# A nanobody on a response regulator domain

The binder covers a surface in the C-terminal part of its target, made of two helices and the stretch between them, where exposed hydrophobic side chains lie among charged ones. The target is a response regulatory domain-containing protein from unclassified Candidatus Omnitrophota, and the binder is a nanobody. All structures and binding changes here are computational predictions, not experimental observations.

Target sequence: MSRKSVLVVDDDEGLLKTIKPVLLINGYSVLTATTGEKGIQIAKRQKPDLIVLDVILPGIKGRQVCQKLKEDSTTHTIPVIFLTAKDSPDDVKAELAAGAISHITKPFTNQKLLDEVKKALGS

Starting nanobody: QVQLQESGGGLVQAGGSLRLSCAASGSTVSTSAMTWYRQAPGKQREWVATMDLNGKPYYASSVEGRFTLSRDNAKNTVYLQMNSLKPEDTAVYYCNLQNYRGGYWGQGTQVTVSS

Backbone model:
């Protein structure tokens, strides 16, 4: 079976450097982007199996990225998990209304990340 | 193939209650994000409620306190209990299932609330 691909969109390059090896060692292929616009381009071109998306990004924000992905016929079926420092009910509602399937609150453990990715990919 | 069948819609007087069902086949509701949307004629589709991938329910402000999500894993079915219905709740209600295989929609069930 081909390995599942995960696109991680976060402007924090240090976090990306931490997340990528964890996902690779656990059998995923990993794509990264540091802006929402680049994340959308990669999603359209590479069609990852899952997008892990930071809420706060330079330029277009994560919720807007998710809305654009869900409006586009080539990407609307790709599941989205948000990474968020804010877990107030209103913030979480906005993420779900944009079409995300769950969220992960920062800071998170490697195991929390892997568990959510596994659930979202059905493994 | 994944199929979603909504049921339980109908005509009800304001203040009344309905329970919508979304029965899934070909995919498992307990391992999916399950969402209800609604669309009134001439209006954009509106998010109503989601049971997220971890089974936690969230509601739009316009329905919070009146609508309740639940699920029956043995029947592979999600329910939307709608109490204290108002004419502005009139719409076609759609069930959506989202997981790693993609996003799937039912055909919708009409809810009409008369004053």
């Amino acid at each position: 079976m081909s390995r599942k691909s995960v696109l991680v969109v976060d402007d924090d390059e240090g976090l990306l450097k931490t997340i990528k090896p964890v996902l690779l060692i656990n059998g995923y292929s990993v794509l990264t982007a540091t802006t929402g616009e680049k994340g959308i381009q990669i999603a359209k071109r590479q069609k990852p199996d899952l997008i892990v998306l930071d809420v706060i990004l330079p330029g277009i924000k994560g919720r807007q990225v998710c809305q654009k992905l869900k409006e586009d016929s080539t990407t609307h079926t790709i599941p989205v998990i948000f990474l968020t420092a804010k877990d107030s009910p209103d913030d979480v509602k906005a993420e779900l209304a944009a079409g995300a399937i769950s969220h992960i609150t920062k800071p998170f453990t490697n195991q929390k990340l892997l568990d959510e990715v596994k659930k979202a990919l059905g493994s | 193939q994944v199929q979603l069948q909504e049921s339980g819609g109908g005509l009800v007087q304001a203040g009344g209650s309905l329970r919508l069902s979304c029965a899934a086949s070909g995919s498992t509701v307990s391992t999916s994000a399950m969402t209800w949307y609604r669309q009134a004629p001439g209006k954009q589709r509106e998010w109503v409620a989601t049971m997220d991938l971890n089974g936690k329910p969230y509601y739009a402000s316009s329905v919070e306190g009146r609508f309740t999500l639940s699920r029956d894993n043995a029947k592979n079915t999600v329910y939307l209990q709608m109490n204290s219905l108002k004419p502005e709740d009139t719409a076609v209600y759609y069930c959506n299932l989202q997981n790693y295989r993609g996003g799937y929609w039912g055909q919708g069930t009409q809810v009409t609330v008369s004053s």

Numbering is sequential along each chain, without an antibody scheme. Each round mutates the best design so far and is compared with it. Residues belong to the nanobody unless identified as the target's.

## CDR2 and CDR3 around the target's C-terminus

Q: What happens with Leu53 to Thr and Tyr100 to Arg?

A: The design ranks far lower, with no reliable pose. Leu53 in CDR2 normally rests on target Ile101, Lys119 and Ala120, and Tyr100 in CDR3 on target Leu121 and Gly122. Shorter or charged replacements may cover these surfaces poorly.

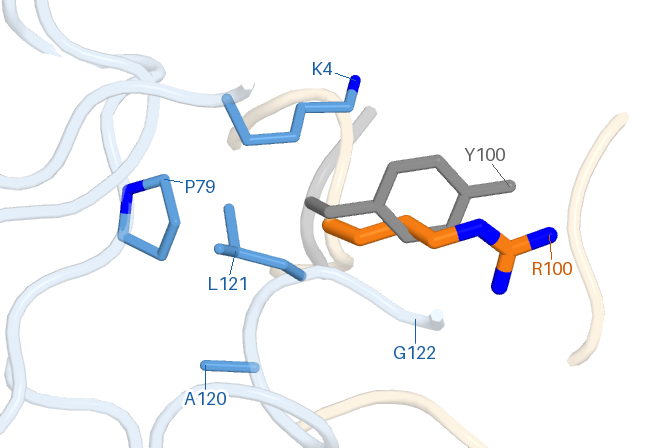
Tyr100 to Arg near target Leu121 and Gly122, with the old side chain gray, the new one orange and target residues blue. In every panel, a dashed line is a polar contact in that particular model; a bond that most other predictions lack is treated as absent in the text.

Q: What about Leu53 to Gln and Gly103 to Thr?

A: Computed binding is about unchanged, so neither mutation is kept. Gln53 retains the backbone hydrogen bond to target Ile101 and adds bonds to target Ser102 and Glu116. Thr103 in CDR3 only grazes target His76 and Thr77, while Gln98 gains bonds to target Lys70 and Gly99. Extra hydrogen bonds may merely replace those made with water.

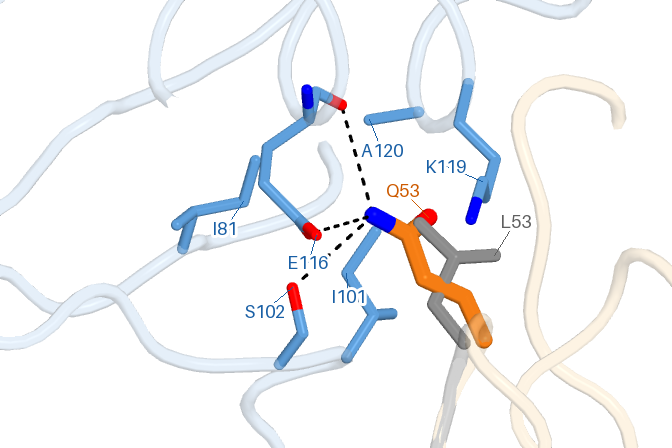
Leu53 to Gln among target Ile101, Ser102, Glu116 and Lys119.

Q: How does Leu53 to Tyr fare with Tyr100 to Gly?

A: Predicted affinity is much lower, and the model finds no convincing placement. A rigid ring may crowd the site beside target Ile101, while glycine has no side chain to lay on target Leu121.

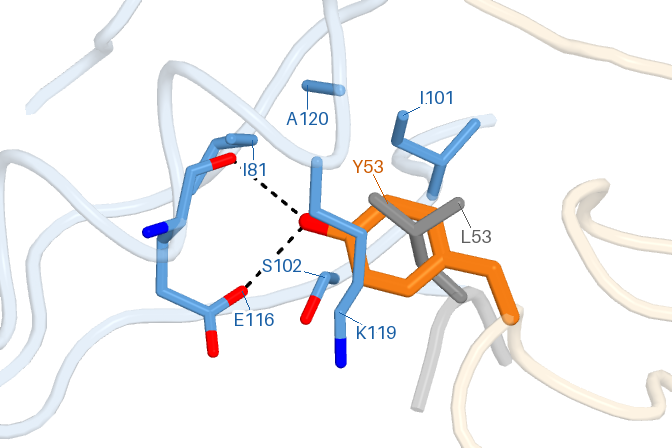
Leu53 to Tyr near target Ile101, Lys119 and Ala120.

Q: And Leu53 to Met with Tyr100 to Phe?

A: This pair is predicted to boost binding and becomes the best design so far. Flexible Met53 keeps leucine's contacts, reaches target Ser102 and Glu116, and adds a backbone hydrogen bond to target Lys119. Phe100 still covers target Leu121 and Gly122, so the hydroxyl seems dispensable. Either mutation could supply the gain.

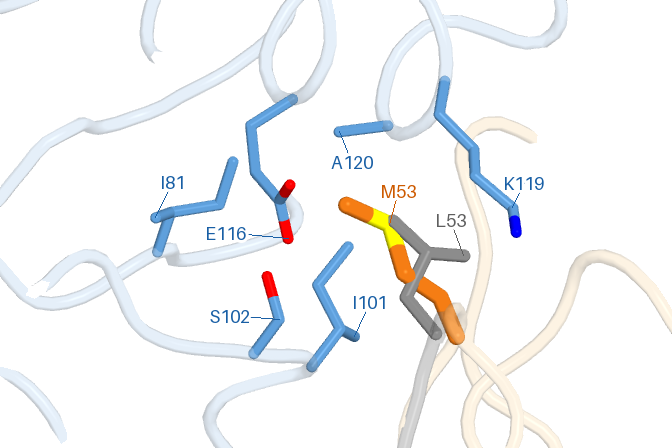
Leu53 to Met among target Ile101, Ser102, Glu116 and Lys119.

## The flanks of CDR2 and the far side of CDR3

Q: What follows from Thr50 to Tyr and Tyr59 to Arg?

A: Computed binding goes down. Tyr50 leaves target Leu96 for target Ala97, Ala98 and Ala100, and Arg59 loses the backbone hydrogen bond to target Lys93. Framework Trp47 changes partners as the nanobody shifts, perhaps pushed by the larger ring.

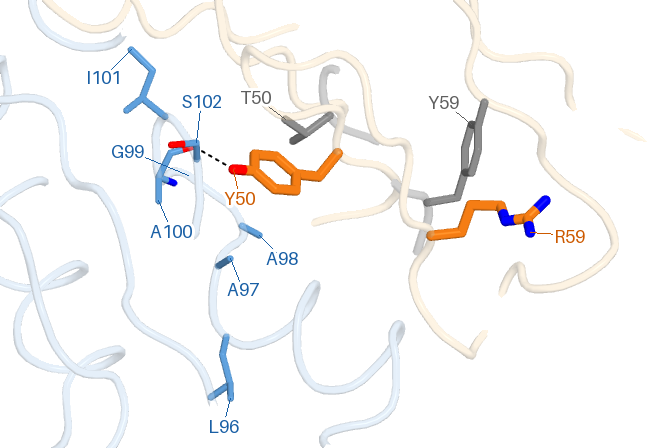
Thr50 to Tyr and Tyr59 to Arg, with target Leu96 through Ser102.

Q: What do Tyr59 to Asn and Gly103 to Thr do?

A: The design ranks far higher, and both are carried forward. Asn59 preserves the backbone bond to target Lys93. Thr103 lies against target Thr77 and hydrogen-bonds to the backbone of target His76, giving CDR3 a hold that glycine lacked. Trp47 gains target Leu96, and Gln98 again bonds to target Lys70 and Gly99. Thr103 also appeared in the neutral second round, so its benefit may depend on the other residues.

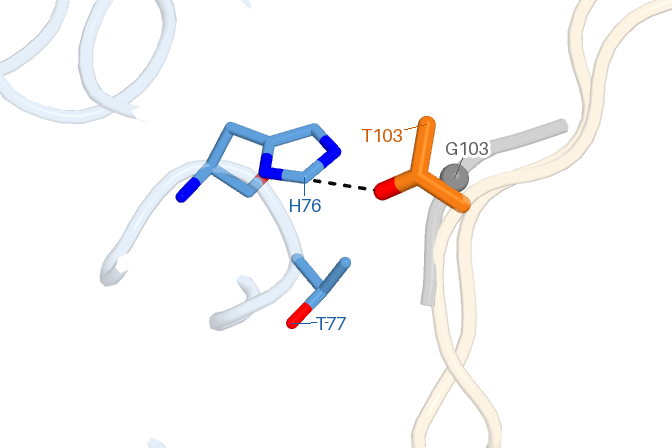
Gly103 to Thr beside target His76 and Thr77.

Q: How about Asp52 to Gln and Tyr58 to Phe?

A: By the model, this design is far less likely to bind, and its pose is uncertain. Asp52 only brushed target Leu96, Ile101 and Ser102, and phenylalanine keeps the ring that lay on target Val92 and Leu96. These contacts do not explain the drop.

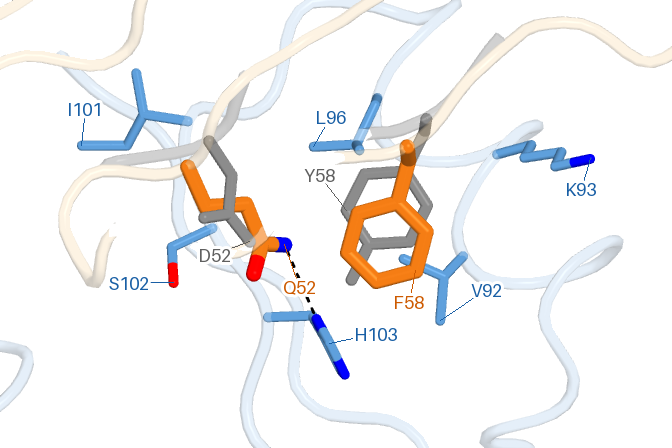
Tyr58 to Phe and Asp52 to Gln near target Val92, Leu96 and Ile101.

Q: What comes of Asp52 to Trp and Gly102 to Gln?

A: Computed binding falls sharply. Trp52 spreads from target Val92 to target His103, but the nanobody moves: Trp47 leaves target Leu96 and Ala97, and Asn54 loses target Lys119. Gln102 makes no lasting contact where glycine grazed target Thr77. The added bulk may displace better interactions.

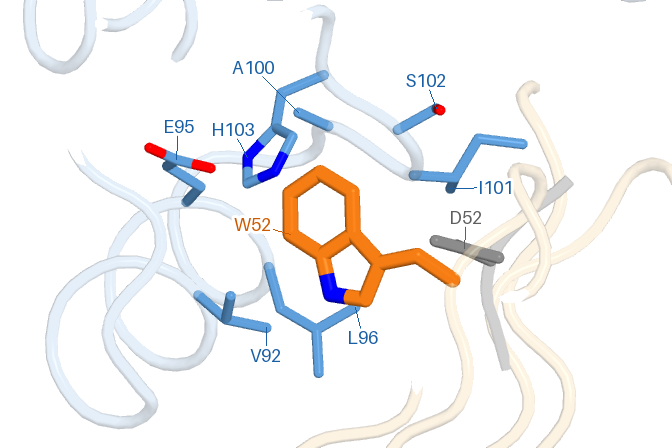
Asp52 to Trp near target Val92, Glu95, Ile101 and His103.

## The CDR2 tip and its neighbors

Q: What is the effect of Met53 to Pro and Asn54 to Phe?

A: The pair is predicted to diminish binding greatly, leaving no dependable pose. Proline lacks a backbone NH and may disturb the pairing with target Ile101. Phenylalanine cannot reproduce Asn54's hydrogen bonds to target Glu116 and Lys119.

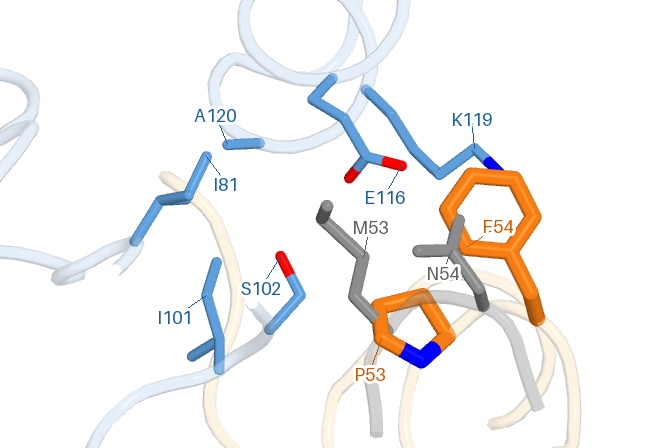
Met53 to Pro and Asn54 to Phe, overlaid near target Ile101, Glu116 and Lys119.

Q: And Met53 to Asp with Tyr58 to Glu?

A: Predicted affinity is far lower, with no settled placement. Both mutations put charge against hydrophobic surface, at target Ile101 and Ala120 and at target Val92 and Leu96. Nearby target Glu116 might also repel Asp53.

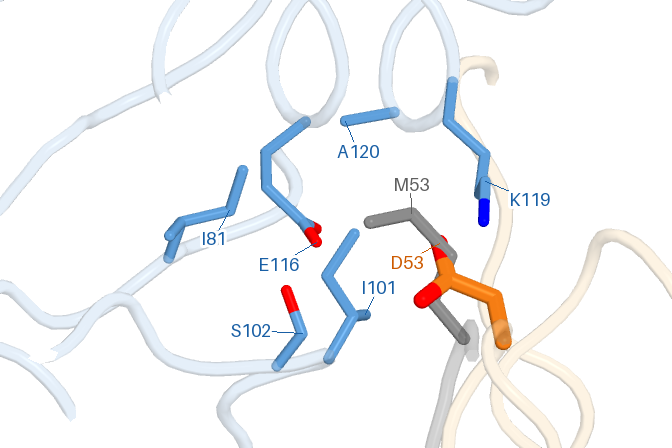
Met53 to Asp, overlaid near target Ile101, Glu116 and Ala120.

Q: Where do Asn59 to Ser and Asn99 to Asp lead?

A: The design ranks lower. Ser59 keeps the backbone bond to target Lys93, while Asp99 loses a faint contact with target Thr77 and Pro79. Trp47 comes off target Leu96 and Thr103 off target Thr77, so the cost may be indirect.

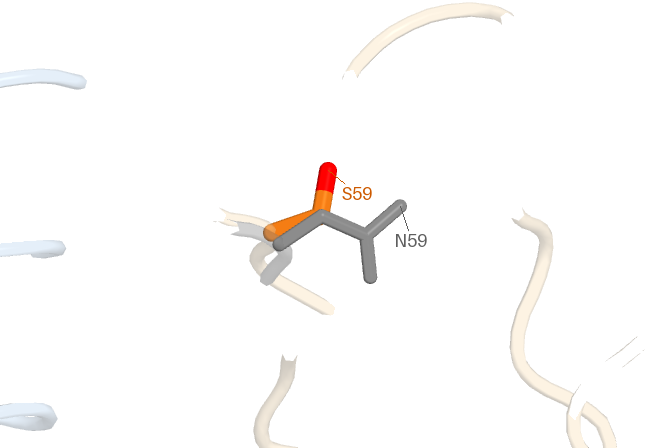
Asn59 to Ser, with no target residue close enough to draw.

Q: What about Ala33 to Thr and Asn54 to Phe?

A: Computed binding drops steeply, and no pose is trustworthy. Threonine may crowd the spot where CDR1's Ala33 meets target Ile101. Phe54 now features in two large losses, suggesting that target Glu116 and Lys119 favor a polar partner.

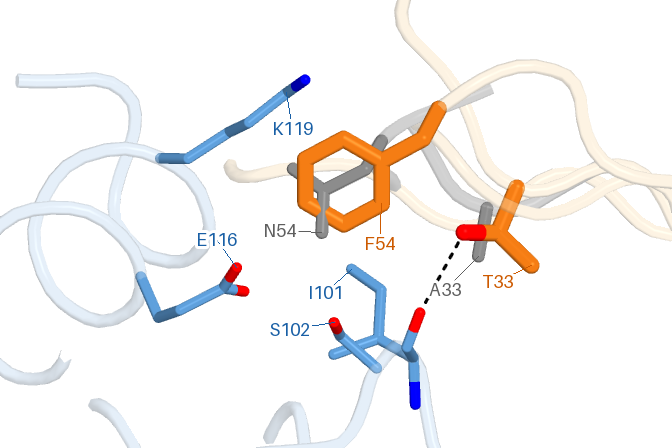
Asn54 to Phe and Ala33 to Thr near target Ile101, Glu116 and Lys119.

## The center of the interface and its rim

Q: How do Thr50 to Leu and Asn99 to Gly fare?

A: They rank far lower. Leu50 still meets target Leu96, and Gly99 still skims target Thr77 and Pro79. Despite a few new contacts elsewhere, Trp47 loses target Leu96, Phe100 loses target Gly122, and Thr103 loses its bond to target His76. Subtle reseating may be responsible.

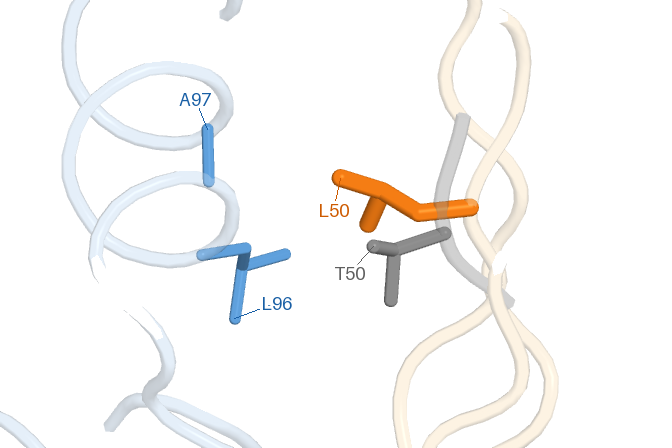
Thr50 to Leu beside target Leu96 and Ala97.

Q: What happens with Thr50 to Asp and Phe100 to Val?

A: The model makes binding much less likely and offers no clear pose. Aspartate would put a charge against target Leu96, and valine may be too short to cover target Leu121 and Gly122.

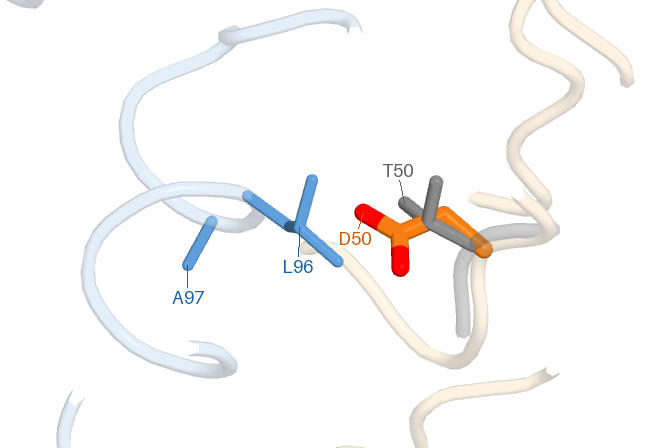
Thr50 to Asp, overlaid near target Leu96 and Ala97.

Q: And Gln98 to Ala with Thr103 to Glu?

A: These are predicted to diminish binding. Ala98 gives up the hydrogen bonds to target Lys70 and Gly99 and scarcely reaches target Ile101. Glu103 loses the bond to target His76, and Trp47 slips off target Leu96. CDR3 appears less well anchored.

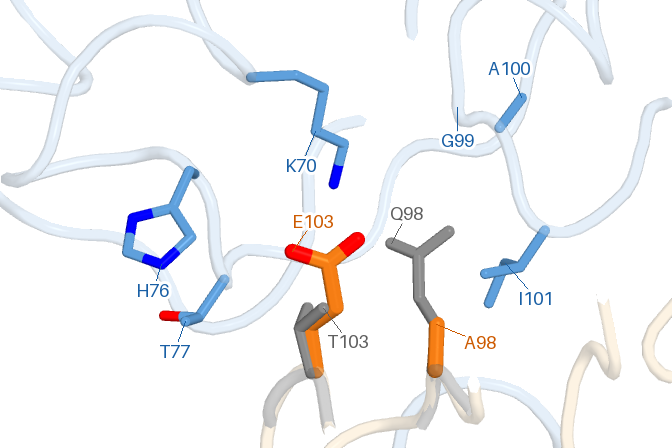
Gln98 to Ala and Thr103 to Glu near target Lys70, His76, Thr77 and Ile101.

Q: What results from Met53 to Leu, Asn54 to His and Thr103 to Asn?

A: Predicted affinity is higher, and all three are kept. Leu53 regains its original, smaller set of contacts. His54 keeps the hydrogen bond to target Glu116 and trades the one to target Lys119 for packing against both. Asn103 retains the bond to target His76 and now also rests against it. Combining packing with hydrogen bonding may help, though no mutation is isolated.

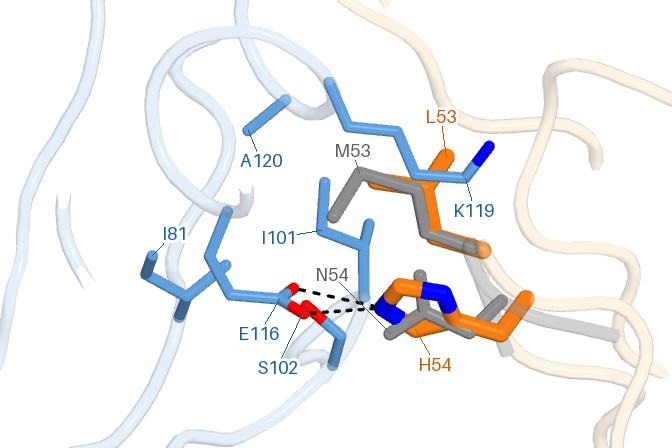
Met53 to Leu and Asn54 to His near target Ile101, Glu116 and Lys119.

Q: What do Asp52 to Met and Asn103 to Gly do?

A: The design ranks far lower and has no credible pose. Glycine removes the side chain that lay on target His76 and Thr77. Asp52 hardly touches the target, so it may matter by shaping CDR2.

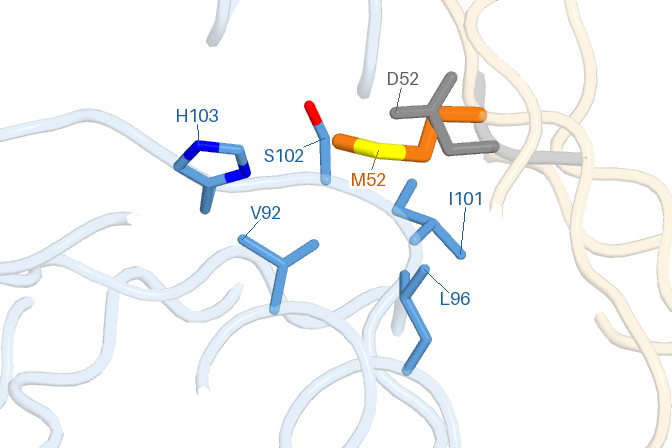
Asp52 to Met near target Leu96, Ile101 and Ser102.

## What this surface asks of a binder

The best design overall comes from round 16. It carries Asn54 to His, Tyr59 to Asn, Tyr100 to Phe and Gly103 to Asn, ranks far higher than the start, and has a confidently predicted interface.

Final nanobody: QVQLQESGGGLVQAGGSLRLSCAASGSTVSTSAMTWYRQAPGKQREWVATMDLHGKPYNASSVEGRFTLSRDNAKNTVYLQMNSLKPEDTAVYYCNLQNFRGNYWGQGTQVTVSS

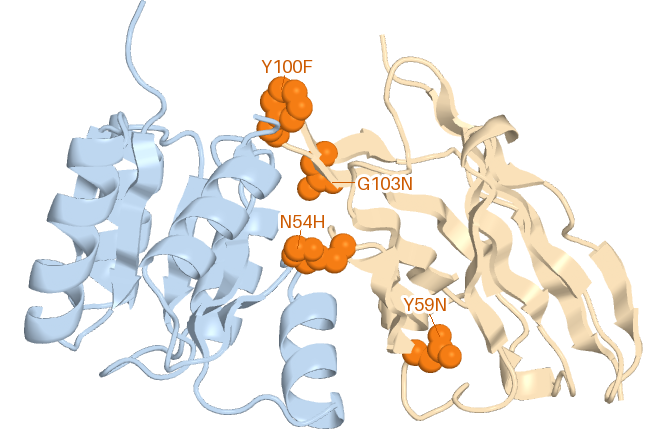
The final complex, with the target pale blue, the binder pale orange and side chains that differ from the start as orange spheres.

The predictions favor covering target Leu96 with Trp47, compact Thr50 and Tyr58, and target Ile101 with Ala33, Gln98 and Leu or Met at 53, whose backbone pairs with it. An aromatic ring at 100 suits target Leu121 and Gly122.

Around the rim, they favor neutral hydrogen-bonding side chains: His or Asn at 54 for target Glu116, Gln98 for target Lys70, and Asn or Thr at 103 for target His76. Target Lys93 takes a backbone bond from Asn59 and a salt bridge from framework Glu64.

Since mutations always came in groups, the cautions are inferences: avoid larger residues at 50 and 52, charge against the hydrophobic patches, phenylalanine at 54, and losing the ring at 100.